The target is an archaeal protein containing a DUF488 domain, and the sequence used may cover just one domain of it. Its binding site spans loops and an adjacent helix, where arginines and lysines mingle with leucines and tryptophans.

Target sequence: MQIEKTVYDKRSTSDGKRILAMRLWPRGVRKESIDLWLKDVGTNRELIKDWKAGNVTRAQYEKRYNIDMKGELQRKLVKEIADYARAGPITLLCSCKDPNTCHRSLLKTLVEAEL

The starting design is a 94-residue minibinder: QHVIDFSNKTPEEKALLREKYPGFMSYPRQAAYLKAKIAELKASGASKAEIKKYENKLIDLKLDYDEFKQPVMMAYNLDYMPDEKQIVELIRNQ

Folding the sequences together gives this model.
Amino acid sequence: MQIEKTVYDKRSTSDGKRILAMRLWPRGVRKESIDLWLKDVGTNRELIKDWKAGNVTRAQYEKRYNIDMKGELQRKLVKEIADYARAGPITLLCSCKDPNTCHRSLLKTLVEAEL
Amino acid sequence: QHVIDFSNKTPEEKALLREKYPGFMSYPRQAAYLKAKIAELKASGASKAEIKKYENKLIDLKLDYDEFKQPVMMAYNLDYMPDEKQIVELIRNQ
């Protein structure tokens, strides 16, 4: 399972299943470049707002994201992603350039715990 | 919806987007007002808290706008997120 590519990077066969983990569909991205859009494992609307407003630190963002991922739907989706990861290569996508500054690294950790 | 279906939406779903369209059409005026209000408050030396109040309103408006665009992309089976001109043509002229 990789997180090094952004949603803007061209598809390659090594990507496997390309899973978009964003609440909002990114501008300029064609739907054919995404195999699965799991918007409910993206950052929720209220946290997006607080992040854009500069109202949360990275540590606060991580804590709130991880708490949100404990929701019933989110736990089901994390397990579903783990099932895909067991079946073959997958790529978790976001528009952020650095996977360590967005939720992809947190989501990867959650999925790995289900493997 | 936790998994997005890219197939075309029903006429009923499209009708719901038309119902929300008048709110979307007011977006440019609402955004311009909020931007102007923020600039006015900064120039007059208003408190950080008062400026932040309007900045947060503008963020909410932008998020509502982006959330409106997503179901339009899906309902009309577009290849990517529509711009404002495309939305007007799809909703008004369809």
């Amino acid at each position: 399972m990789q997180i090094e590519k952004t949603v803007y990077d061209k598809r390659s066969t090594s990507d496997g299943k390309r899973i978009l983990a964003m609440r909002l569909w990114p501008r300029g991205v064609r739907k054919e470049s995404i195999d699965l859009w799991l918007k409910d494992v993206g950052t929720n609307r209220e946290l997006i707002k607080d992040w854009k407003a500069g109202n949360v630190t990275r540590a606060q963002y991580e804590k709130r994201y991880n708490i949100d991922m404990k929701g019933e739907l989110q736990r089901k989706l994390v397990k579903e992603i783990a099932d895909y990861a067991r079946a073959g290569p997958i790529t978790l996508l976001c528009s952020c350039k650095d996977p360590n500054t967005c939720h992809r690294s947190l989501l990867k950790t959650l999925v790995e715990a289900e493997l | 919806q936790h998994v997005i279906d890219f197939s075309n939406k029903t006429p009923e779903e499209k009708a719901l987007l038309r119902e929300k369209y008048p709110g979307f059409m007011s977006y440019p005026r609402q955004a311009a007002y909020l931007k102007a209000k923020i600039a006015e408050l900064k120039a007059s030396g208003a408190s950080k808290a008062e400026i932040k109040k309007y900045e947060n309103k503008l963020i909410d408006l932008k998020l509502d706008y982006d959330e409106f665009k997503q179901p339009v992309m899906m309902a009309y089976n577009l290849d990517y997120m529509p711009d404002e001109k495309q939305i007007v043509e799809l909703i008004r002229n369809q």

The binder lays its second helix across the site, with loops adding further contacts. All structures and outcomes described here are computed predictions, and none has been checked by experiment.

The first candidate is V3Y/K52W/I59Q. The binder's loop residue Val3 rests on target Leu36, while in its second helix Lys52 hydrogen-bonds to the backbone of target Ala53 and Ile59 sits against target Lys49, Lys52 and Ala53. The swaps are predicted to diminish binding and are dropped. No reliable arrangement of the complex emerges, so losing the hydrophobic Ile59 is only one possible cause.

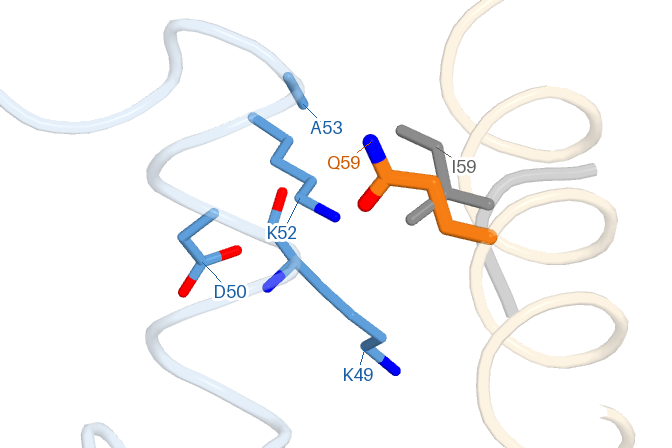
I59Q beside target Lys49, Lys52 and Ala53, with the old side chain gray, the new one orange and target residues blue. In every panel, a dashed line is a polar contact in that particular model; the text follows the consensus of the predictions, so the two can differ.

Next comes V3K/K62E/K69Q. Val3 touches target Leu36; in the second helix, Lys62 has no regular partner and Lys69 lies near the similarly charged target Arg27. This combination is predicted to boost binding and becomes the best design so far. Lys3 loses its contact, Glu62 makes a backbone hydrogen bond with Arg27, and Gln69 grazes target Trp25 and Arg27. Binder Tyr27 and Tyr65 also engage that arginine, although Asp60 and Gln70 lose contacts. Less positive charge around Arg27 may help, but no swap is isolated.

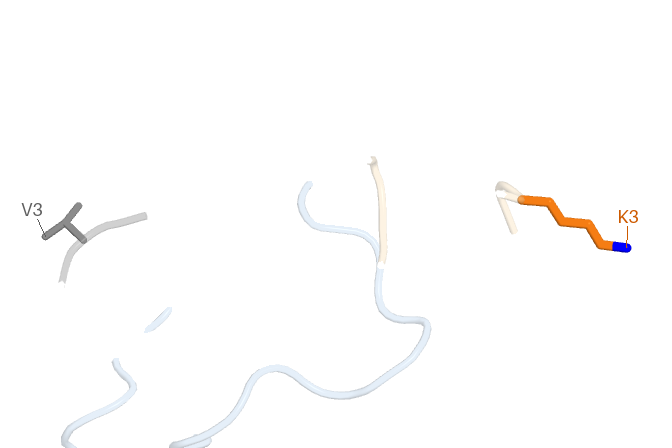
V3K, with the old binder overlaid on the new pose and no target residue close enough to draw.

In L63I/D79R, the binder's helical Leu63 starts against target Ile48, Lys49 and Lys52, and its loop residue Asp79 brushes target Arg30 and Lys31. Predicted binding diminishes, so neither swap stays. Ile63 keeps those contacts and adds target Arg45. Arg79 pairs backbones with Lys31 and forms a salt bridge to target Glu32, but repulsion from nearby Arg30 may outweigh these gains.

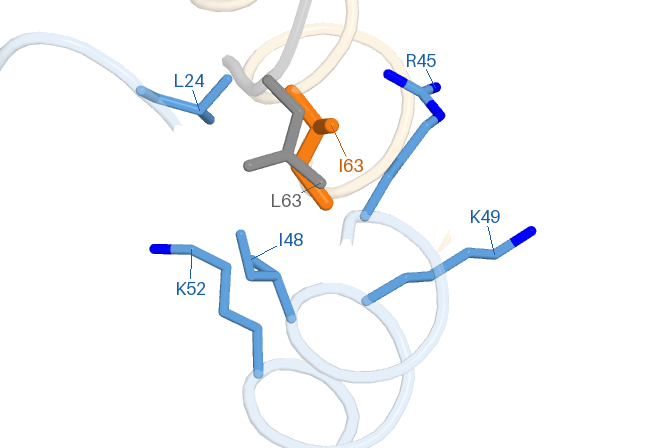
L63I among target Arg45, Ile48, Lys49 and Lys52.

P71L/Y80K changes Pro71, a second-helix residue with no lasting target contact, and Tyr80, a loop residue resting on target Arg30. The pair is predicted to boost binding greatly and is carried forward. Leu71 still lacks a partner and Lys80 still rests on Arg30, but the binder shifts. Its Asp60 regains a salt bridge and backbone hydrogen bond with target Arg45, and Gln69 hydrogen-bonds to target Arg27 as binder Tyr27 and Tyr65 let go. Proline disrupts helices, so removing it may seat this one better, though the two swaps cannot be separated.

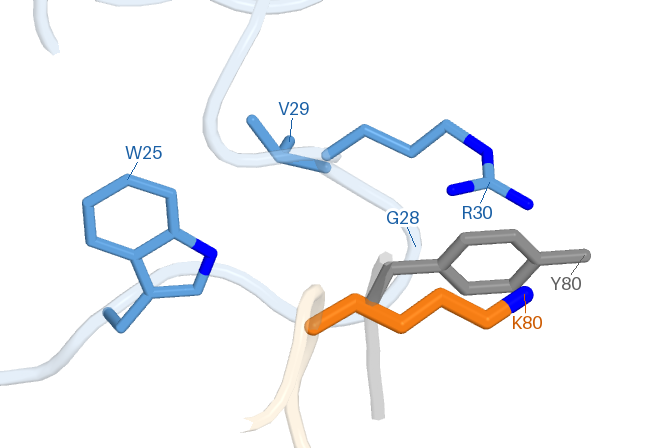
Y80K near target Trp25, Val29 and Arg30.

F6L/N56L replaces the binder's loop residue Phe6, which contacts target Lys31 and Trp37, and helical Asn56, which skims target Ala53 and Asn55. Predicted binding is about the same, and the candidate is set aside. Leu6 retains only Lys31, while Leu56 settles against target Lys49 and Ala53, so a loss and a gain may cancel.

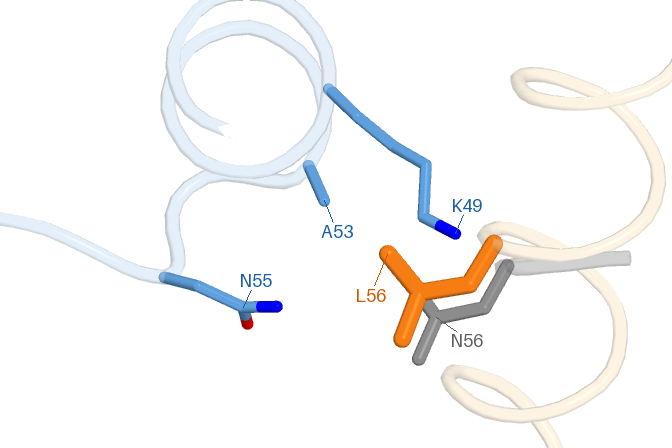
N56L beside target Lys49, Ala53 and Asn55.

L63Y/D79W introduces two aromatic rings. Leu63 nestles among target Arg45, Ile48 and Lys49, while Asp79 now forms a salt bridge with target Arg30 and pairs backbones with target Lys31. These swaps are predicted to diminish binding sharply and are discarded. The binder has no dependable placement, perhaps because tyrosine crowds the target helix, tryptophan forfeits the salt bridge, or both.

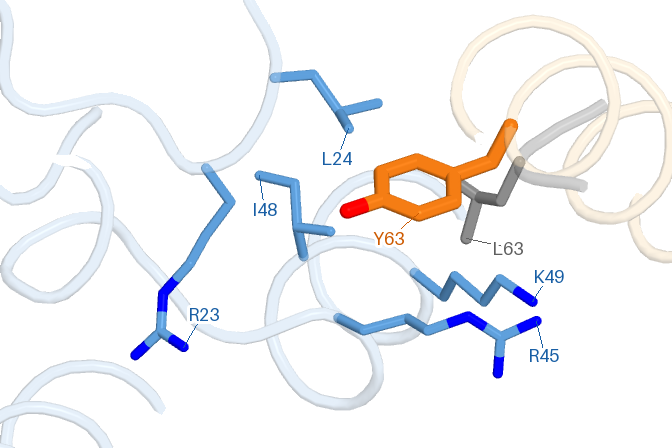
L63Y with target Leu24, Arg45, Ile48 and Lys49.

The single swap Q86E adds an acid in the binder's third helix, where Gln86 has no consistent target contact. It leaves predicted binding essentially unchanged and is not kept. Contacts shuffle elsewhere, but Glu86 finds no partner, suggesting that negative charge does little this far from the basic site.

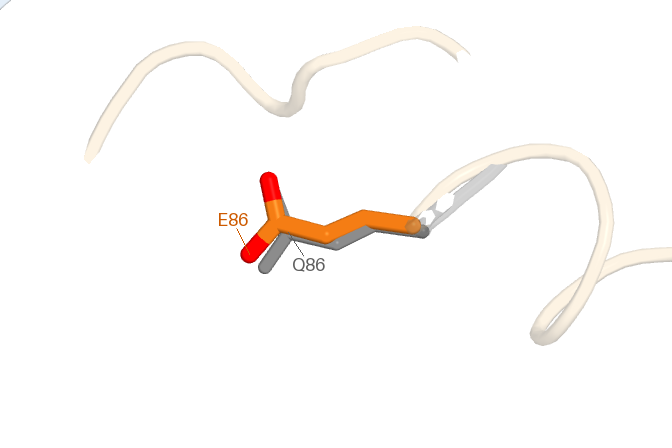
Q86E, with no target residue near enough to show.

P22G alters Pro22 in the binder's first helix, also away from the interface. Computed binding holds level, so proline stays. Gly22 makes no contact either; binder Ile4 and Met73 pick up target Lys31, while Met73 loses target Trp37. Removing a helical proline appears to bring no automatic benefit.

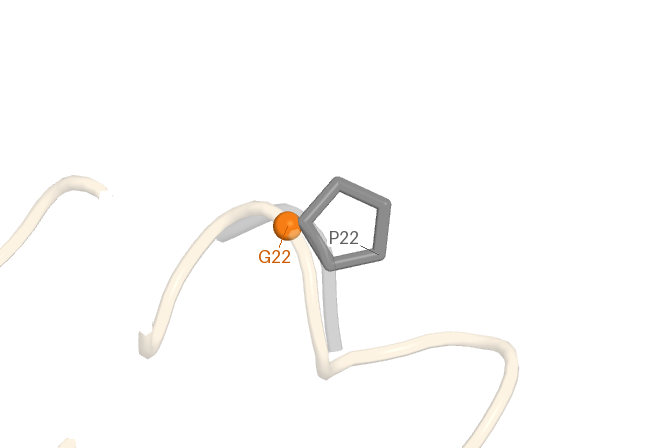
P22G, with no target residue in drawing range.

F6R/P28G/Q86E combines a swap at Phe6, which leans on target Lys31 and Trp37, with two at helical positions lacking target partners. Little change in binding is predicted, and none is adopted. None of the new residues holds a contact, which suggests that the Phe6 ring is dispensable here.

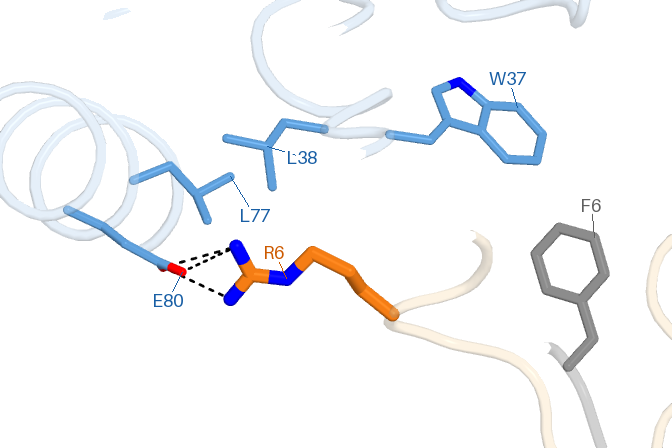
F6R near target Trp37, Leu38, Leu77 and Glu80, with the old binder overlaid on the new pose.

Q70Y/L78F/M81Y spans the second helix and the following loop. Gln70 hydrogen-bonds to the backbone of target Arg23 and Trp25 and lies against target Leu24 and Trp37. Leu78 grazes target Lys31, and Met81 contacts target Trp25 and Arg27. Predicted binding is greatly diminished, and the candidate is rejected. There is no trustworthy pose to inspect. Tyrosine probably cannot reproduce glutamine's hydrogen bonds in the same space, though either of the other rings could contribute.

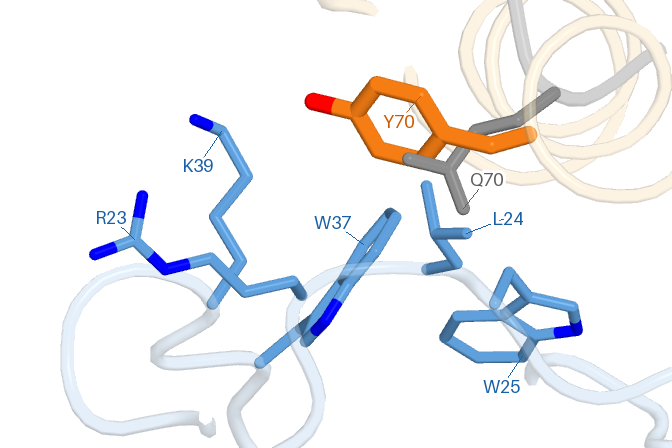
Q70Y among target Arg23, Leu24, Trp25 and Trp37.

N77E places an acid where the binder's loop residue Asn77 hydrogen-bonds to target Lys31. Binding is expected to stay much the same, so asparagine remains. Glu77 only brushes the lysine, while binder Ile4 gains contact with it. Neighboring opposite charges do not guarantee a salt bridge.

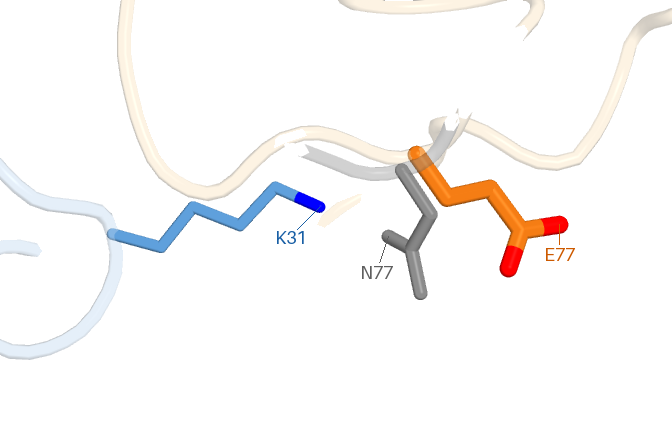
N77E beside target Lys31.

Both swaps in K57Q/M74L fall in the second helix, where Lys57 has no stable partner and Met74 rests on target Trp37. The predicted effect is neutral, and neither is retained. Gln57 remains unengaged and Leu74 keeps the tryptophan contact, so either hydrophobic side chain seems to serve. New contacts from binder His2 to target Leu77 and Glu80 bring no evident gain.

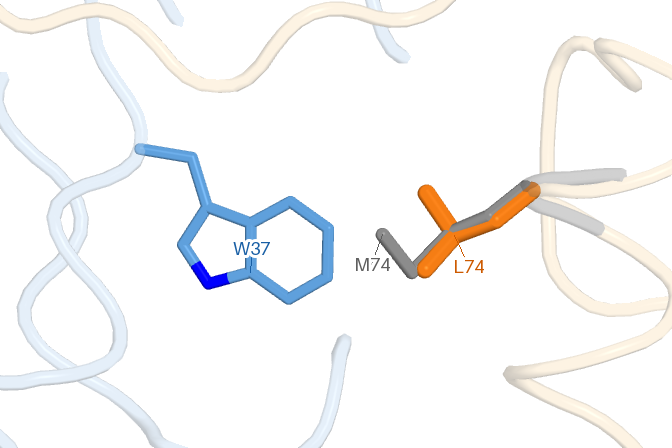
M74L against target Trp37.

Q1N/D60Y changes the binder's unengaged terminal Gln1 and its helical Asp60, which forms salt bridges with target Arg45 and Lys49. Modelled binding scarcely moves, leaving the best design so far in place. Asn1 stays free, and Tyr60 lies against Lys49 with both bridges gone. The ring may compensate, or binder Asp64 and Glu67 may suffice to hold Arg45.

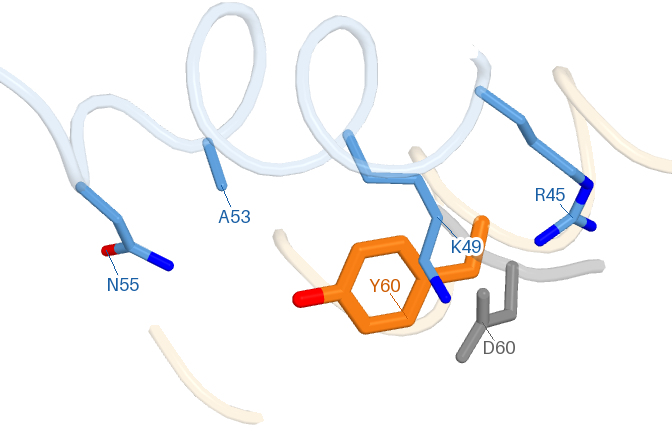
D60Y near target Arg45, Lys49 and Ala53.

Q1E/D60W/E67L revisits the free Gln1 and the bridging Asp60, and also replaces Glu67, another second-helix salt-bridge partner of target Arg45. Together they are predicted to diminish binding severely and are dropped. No convincing complex forms in the prediction. Since tyrosine is tolerated at position 60, plausible causes include losing Glu67, removing two acids at once, or tryptophan's greater bulk.

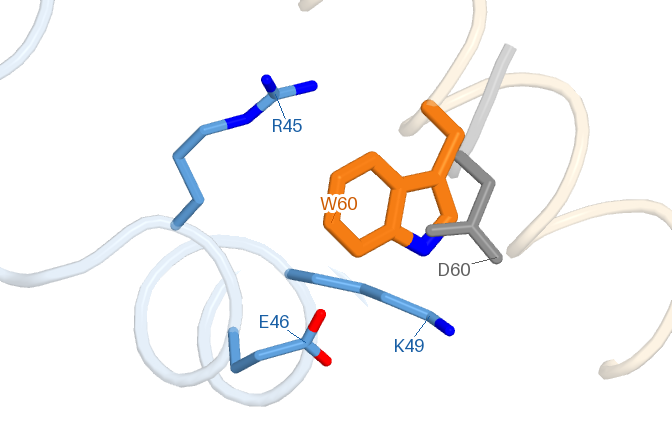
D60W near target Arg45, Glu46 and Lys49.

K57Q/Q69R swaps the partnerless Lys57 along with Gln69, which hydrogen-bonds to target Arg27. The prediction shows no real change in binding, and the pair is left out. Gln57 makes no contact, and Arg69 puts a positive charge beside Arg27. This tolerance cautions against crediting the earlier V3K/K62E/K69Q gain to charge relief at position 69 alone.

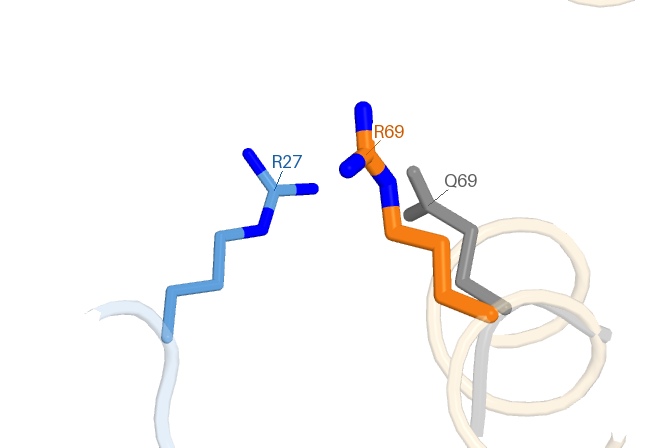
Q69R beside target Arg27.

L17V shortens Leu17, a first-helix residue with no persistent target contact. It is predicted to boost binding and is kept. Val17 also stays off the target; elsewhere, binder Ile4 meets target Lys31 and binder Lys80 nears the like charge of target Arg30. Both changes also occur in neutral candidates, so the contacts do not explain the gain.

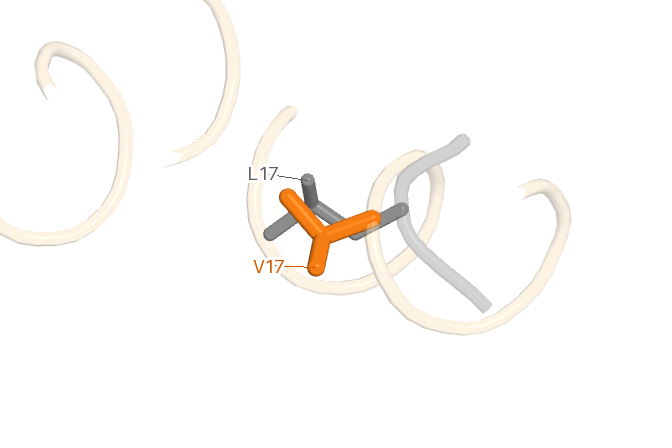
L17V, with no target residue close enough to appear.

The best design overall carries V3K/L17V/K62E/K69Q/P71L/Y80K. Its interface is modelled with confidence, and it is predicted to bind far better than the start.

Final sequence: QHKIDFSNKTPEEKALVREKYPGFMSYPRQAAYLKAKIAELKASGASKAEIKKYENKLIDLELDYDEFQQLVMMAYNLDKMPDEKQIVELIRNQ

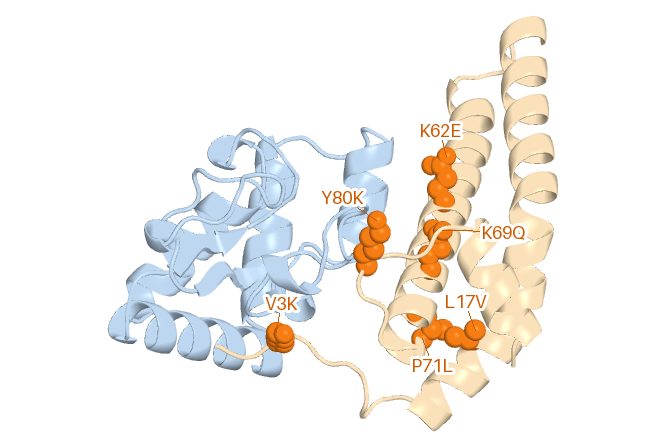
The final complex, with the target pale blue, the binder pale orange and side chains that differ from the start as orange spheres.

The predictions favor a binder helix that meets this target's positive charges with acids: Asp60, Asp64 and Glu67 around target Arg45, and Asp66 at target Arg27. Beside them, aliphatic Ile59 and Leu63 fit the target helix around Lys49, while Gln70 offers an amide to the backbone of target Arg23 and Trp25. Hydrophobic binder residues 4, 73, 74 and 81 cover target Trp25 and Trp37, and Asp79 pairs with target Arg30. Binder positions 6, 69 and 77 appear more forgiving, as does 60 when the other acids remain.

The predictions disfavor combinations that put large rings at binder positions 63, 70 or 79, make 59 polar, reverse the charge at 79, or strip several acids from around target Arg45, although individual blame remains uncertain. They also reward some changes outside the contact surface: valine at 17, and leucine replacing the helical proline at 71 when accompanied by the interface swap Y80K.